Student: Which surface does this minibinder cover on its target, a SWIM-type domain-containing protein from an Acidobacteriota bacterium?

The target is MFKLVLSNPEKQLKNGFEKCRQMHPKVSINGAIGNYHVIGNENKYNVKLFRDERGQKIAECCCKANENGMFCYHIAAAVLAHTGIMRQRQAA

The starting binder is SNIILTAKAAVLIYKYMKDLPPIKITENSSEEDRKANAVFLRIKKLAKELEAVEKGKDGSPEKKKKIEKELEKAADEYWDLEDKIMAKLNS

Modelled complex:
Amino acid sequence: MFKLVLSNPEKQLKNGFEKCRQMHPKVSINGAIGNYHVIGNENKYNVKLFRDERGQKIAECCCKANENGMFCYHIAAAVLAHTGIMRQRQAA
Amino acid sequence: SNIILTAKAAVLIYKYMKDLPPIKITENSSEEDRKANAVFLRIKKLAKELEAVEKGKDGSPEKKKKIEKELEKAADEYWDLEDKIMAKLNS
């Protein structure tokens, strides 16, 4: 498994978040905060958000687009859900 | 494949997070939560300033670079705080 810095990150991030808005995927926690199931139309994808041994923030997805180094909408969905969970769990 | 989310990518990600739900800080909130919320609010302010500079005809390249650098620093700080909070929640 190898690590990739996004080529053309502005375009990739725009495309990923726009598709996320269109697809309305459902996101649930897969065992621990940082590990997610992202459910699109018929398929379920695993997304992990973590720090590597050098402290770099990593997003990992099992989908074909991510195999090709693309910022997929599944990662976009997980990032939004993760940030919301981290912020909303504070006491009301 | 593992995608490295650099601080530069984080700046761009925050442009797309405008619809995030509100944060409430209460007397029961931890110190890490208070700091993370404050840094997040600073990120939102800086992102709005950057957007204004990018849309304005008087936007200085130096002003844009300064705001971007402050955003990258704030994003790194936020992720460090988030990691500490996440470690406590998963323990």

Tutor: The binder's opening loop forms backbone hydrogen bonds with the target's F2, L4, K57 and A59. Its first helix lies against the target's L13 and F17, the next loop reaches R87, and acids on its third helix meet R51 and K57. All structures and binding outcomes here come from computation, not experiment.

Student: Each variant is compared with the parent, the best design so far. What does N2D+P21E do?

Tutor: The modelled interface holds level. Binder D2 keeps its backbone bonds but puts a negative charge near the target's E60, while E21 retains the backbone bond to target R87 and leaves Q88.

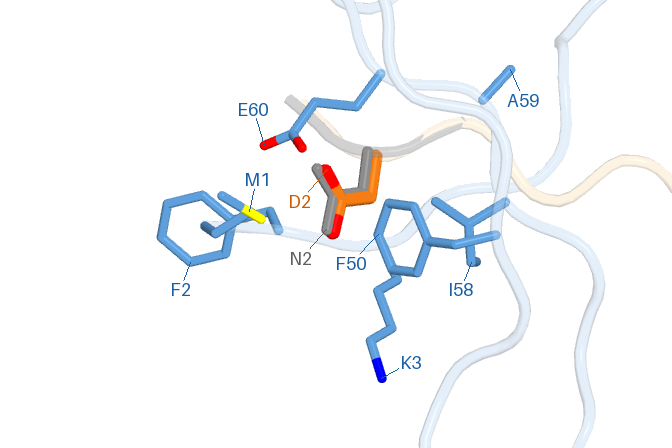
N2D beside target M1, K3, I58 and E60, with the old side chain gray, the new one orange and the target blue. Each close-up shows one of several predicted models, with close polar atoms joined by dashes; the text counts only contacts that most of the models share.

Student: And K24A?

Tutor: Predicted binding is about the same. This loop lysine only grazes the target's Q90, so alanine has little to lose.

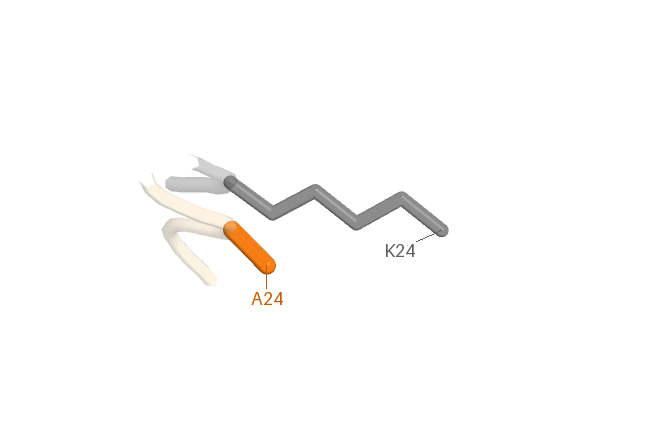
K24A, with no target residue near enough to draw.

Student: What about L89P?

Tutor: It is predicted to bind much as before. Proline near the end of the third helix gives up leucine's contacts with target I33 and R89, and the binder's D33 and E82 lose salt bridges. The contacts don't explain why this is tolerated.

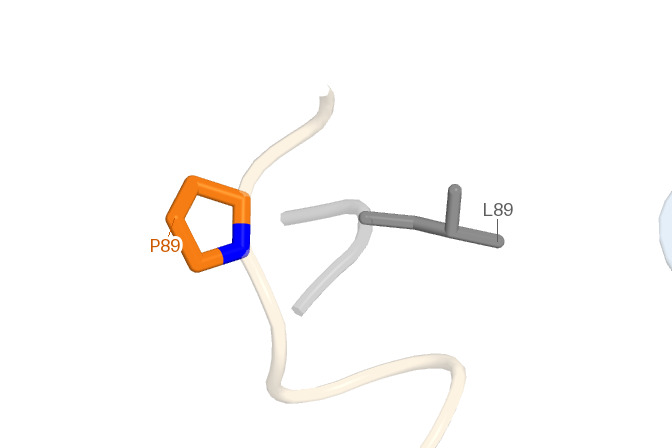
L89P, with the old binder laid onto the new pose and no target residue near enough to draw.

Student: L20F+I23K?

Tutor: The modelled interface neither improves nor deteriorates. Binder F20 adds target L80 to its T83 contact. K23 bonds to the backbone of target R87 but sits near positively charged R89, so gains and costs may cancel.

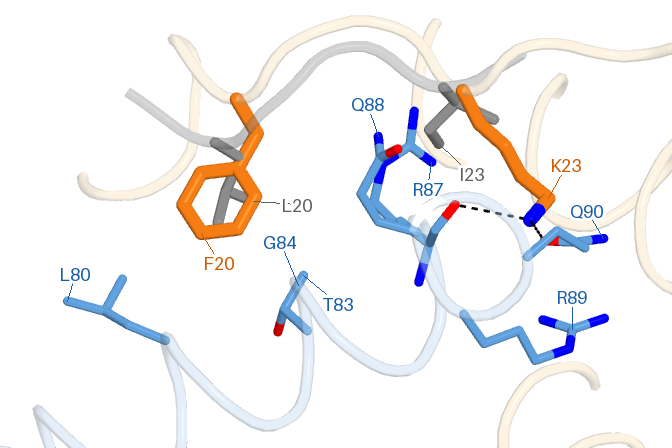
L20F+I23K beside target L80, T83, R87 and R89.

Student: How does S1H+W79Q fare?

Tutor: About like the parent, by prediction. Binder H1 keeps most of serine's bonding to target N66 and E67. Q79 only brushes target K57, where tryptophan rested, suggesting the large ring is dispensable.

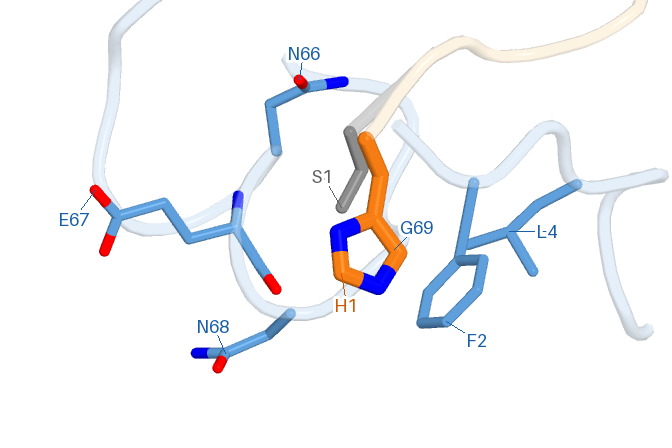
S1H beside target L4, N66 and E67.

Student: M17K?

Tutor: Predicted binding hardly moves. This first-helix position trades the target's T83 for L80, which lysine's hydrocarbon stem can plausibly lie against.

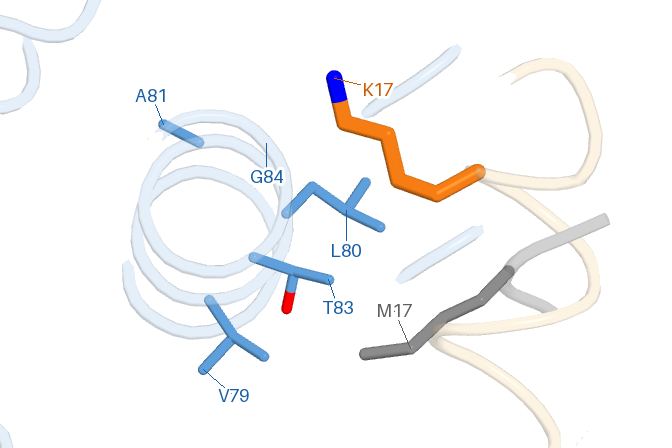
M17K beside target V79, L80 and T83.

Student: K24F+D80N?

Tutor: The modelled interface is essentially unchanged. Binder F24 only skims the target's tail. N80 replaces a salt bridge to target R51 with a hydrogen bond, so a neutral partner seems adequate there.

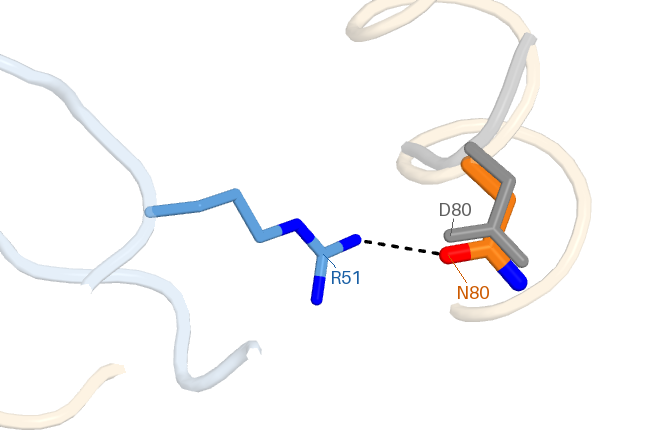
D80N beside target R51.

Student: What happens with L5M+E82V?

Tutor: It is predicted to bind far worse, and no reliable pose emerges. In the parent, L5 nestles against target K57 and A59, while E82 pairs with K57 and bonds to H82. Valine cannot supply those polar links, and methionine may fit differently, but either substitution could be responsible.

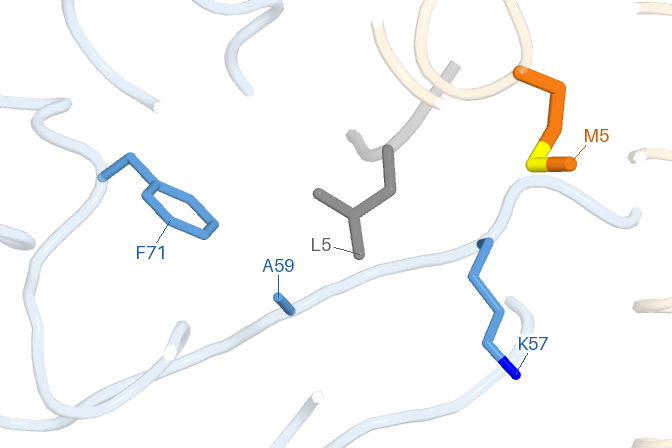
L5M near target K57, A59 and F71, with the variant laid onto the parent's pose.

Student: I13L+Y16Q?

Tutor: Binding is predicted to stay similar. Both first-helix positions still touch the target's F17, though they leave its L13, and position 16 also leaves K14. The patch apparently tolerates lighter coverage.

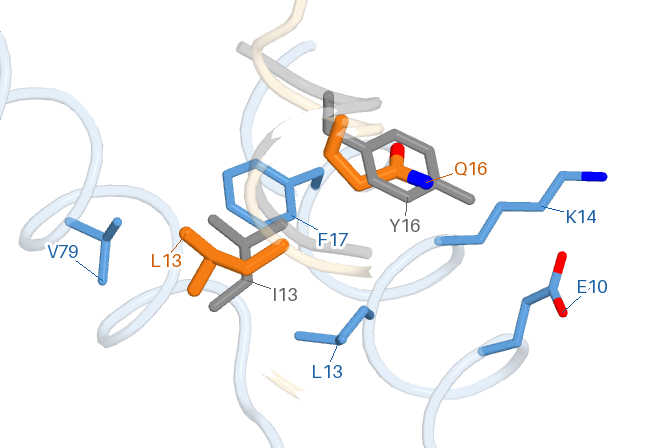
I13L+Y16Q beside target L13, K14 and F17.

Student: D76E?

Tutor: The modelled interface improves, and this becomes the parent. Either acid on the third helix only grazes target R51, and binder F40 newly meets target T83. That contact also appears in neutral variants, so the contacts leave the gain unexplained.

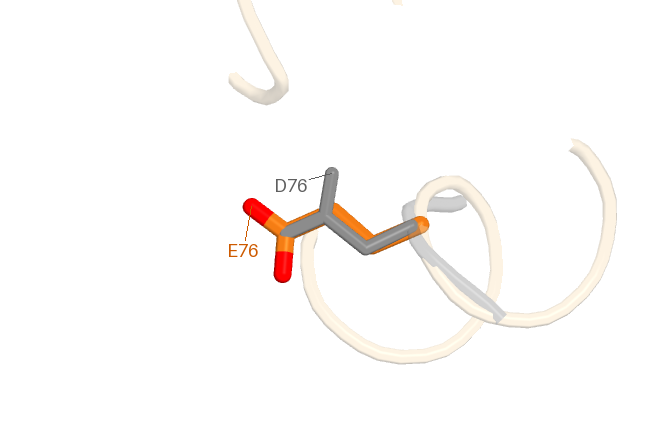
D76E, with no target residue near enough to draw.

Student: N2H?

Tutor: This is predicted to boost binding and is carried forward. Histidine keeps asparagine's backbone bonds and its contacts with target M1, K3 and I58, and adds a hydrogen bond to E60. That bond may help, although asparagine forms it in some neutral variants too.

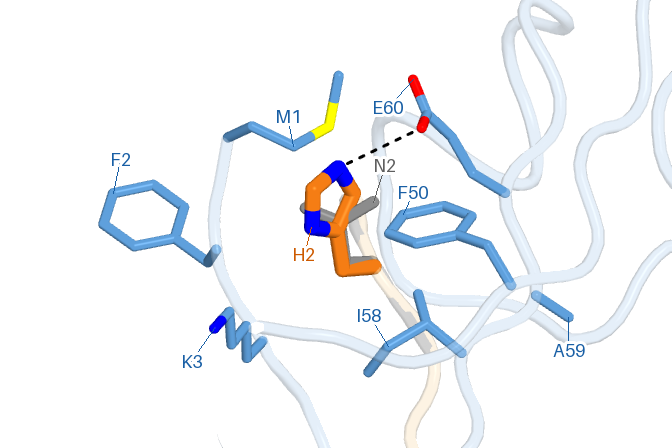
N2H beside target M1, K3, I58 and E60.

Student: A9I+I23H?

Tutor: The pair is predicted to bind better, giving a new parent. Binder I9 reaches the nonpolar target residues P9 and L13, where alanine scarcely made contact. H23 keeps target R87 and swaps Q90 and A91 for M86, while binder K24 gains a backbone bond to R87 and Y78 meets target T83. This variant cannot divide the credit.

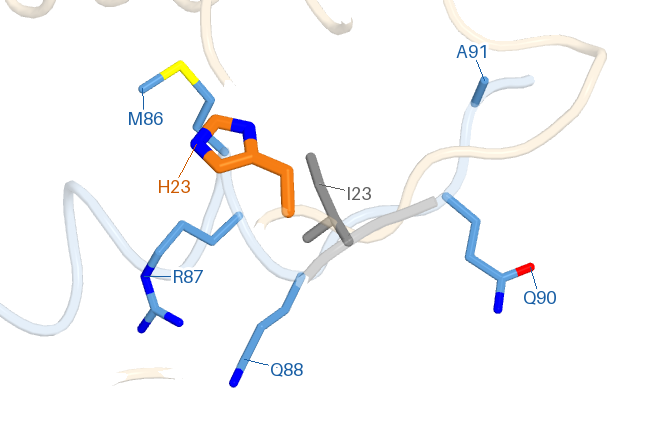
I23H beside target M86, R87, Q90 and A91.

Student: L5F?

Tutor: The modelled interface deteriorates. Phenylalanine keeps leucine's contacts and also reaches target F71 and V79, but binder Y78 loses target T83 and M86. The bulkier ring may nudge the third helix away.

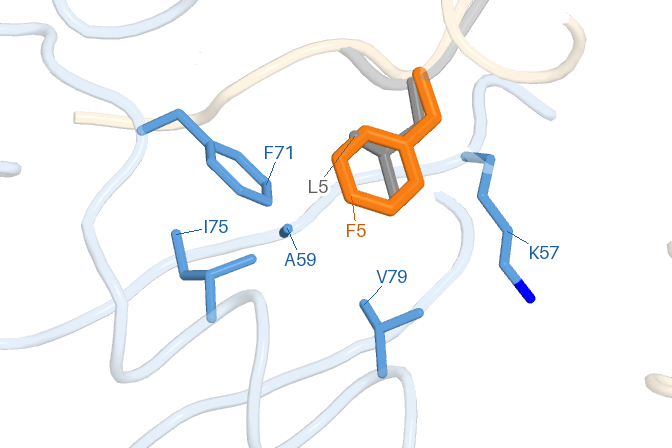
L5F beside target K57, A59, F71 and V79.

Student: D19K?

Tutor: It is predicted to diminish binding. Aspartate in this loop has no stable partner, and lysine merely brushes target L80. Nearby, binder L20 loses target R87 and H23 loses target M86, so the charge reversal may unsettle the loop.

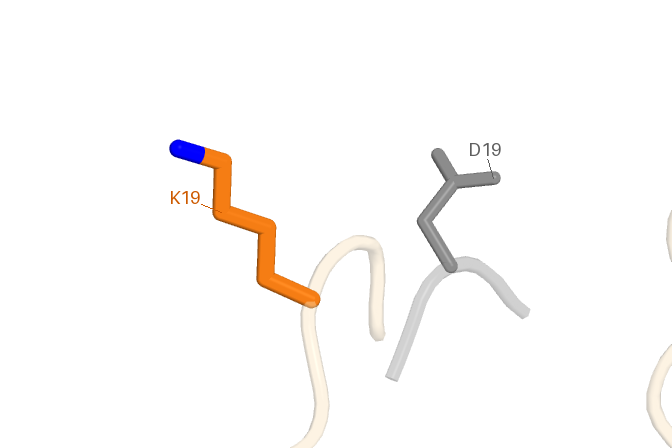
D19K, with the old binder laid onto the new pose and no target residue near enough to draw.

Student: N28Q?

Tutor: The modelled interface deteriorates sharply. Asparagine only skims the target's A92, and glutamine has no lasting contact. Binder I9, L20 and H23 lose contacts too, perhaps through a change in loop shape, but the size of the drop is unexplained.

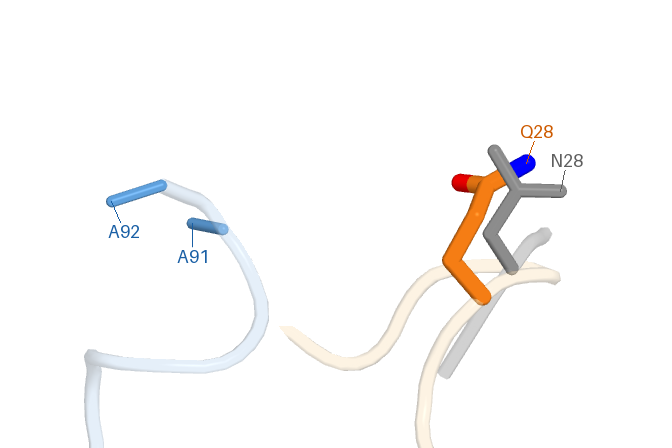
N28Q beside target A91 and A92.

Student: H2S?

Tutor: Predicted binding is on a par with the parent, which keeps H2. Serine leaves target M1 and I58 but preserves the backbone bonds and the hydrogen bond to E60, suggesting these matter more than bulk.

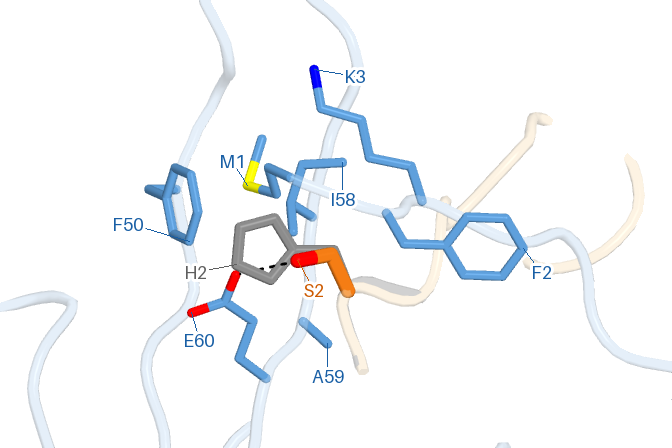
H2S beside target M1, K3, I58 and E60.

Student: What about H23I?

Tutor: Restoring isoleucine is predicted to diminish binding. It touches target R87 but not M86, and binder L20 loses R87. With I9 still present, this indicates that histidine itself contributes, perhaps by seating the loop against the target's helix.

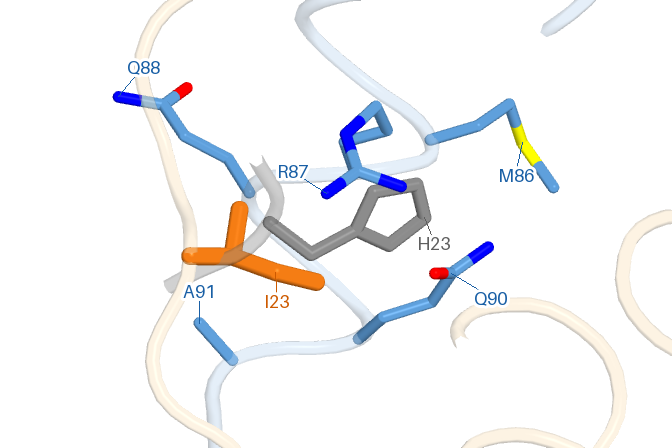
H23I beside target M86 and R87.

Student: A36S?

Tutor: This variant is predicted to bind worse. Alanine in the second helix only grazes target M86, whereas serine hydrogen-bonds to R87. Binder L20 and P21 lose their hold on that arginine, so the new bond may compete with the existing arrangement.

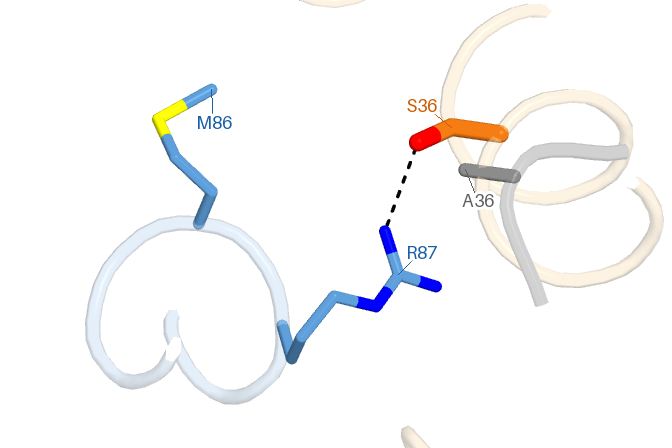
A36S beside target M86 and R87.

Student: L5F+L20M?

Tutor: Predicted binding is greatly diminished. Binder F5 again reaches target F71 and V79 while Y78 loses its contacts, and M20 meets target L80 and T83 instead of R87. The drop exceeds that of L5F alone, suggesting methionine adds a cost in this setting.

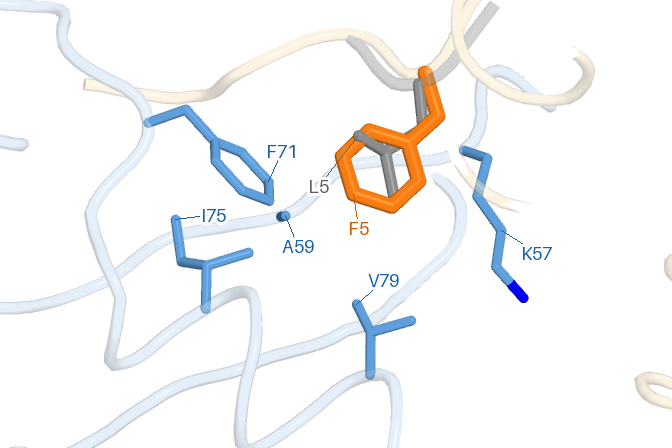
L5F beside target K57, A59, F71 and V79.

Student: Which design comes out best overall?

Tutor: The one carrying N2H+A9I+I23H+D76E. It has a confidently modelled interface and is predicted to bind far better than the start.

Its sequence is SHIILTAKIAVLIYKYMKDLPPHKITENSSEEDRKANAVFLRIKKLAKELEAVEKGKDGSPEKKKKIEKELEKAAEEYWDLEDKIMAKLNS

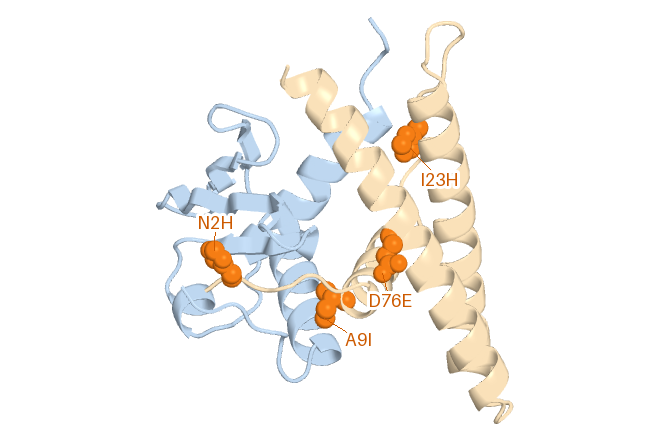
The final complex, with the target pale blue, the binder pale orange and the substituted side chains as orange spheres.

Student: So what does this target want from a binder?

Tutor: The predictions favor an opening loop bonded along the backbone of target F2, L4, K57 and A59, with histidine or serine at binder position 2 bonding to E60, and leucine at 5. Nonpolar side chains at binder 9, 12 and 13 cover the target's P9, L13 and F17, though I9 is never tested alone.

Around target M86 and R87, they favor histidine at binder 23, with L20 against the arginine and Y78 against T83 and M86. The binder's acidic E82 and D83 face target K57 and R51, and glutamate is preferred to aspartate at 76.

They disfavor phenylalanine at binder 5, lysine at 19, glutamine at 28, serine at 36 and the combination L5M+E82V. An added contact is a poor bargain when it appears to disturb the binder's hold on the target's T83 to R87 stretch.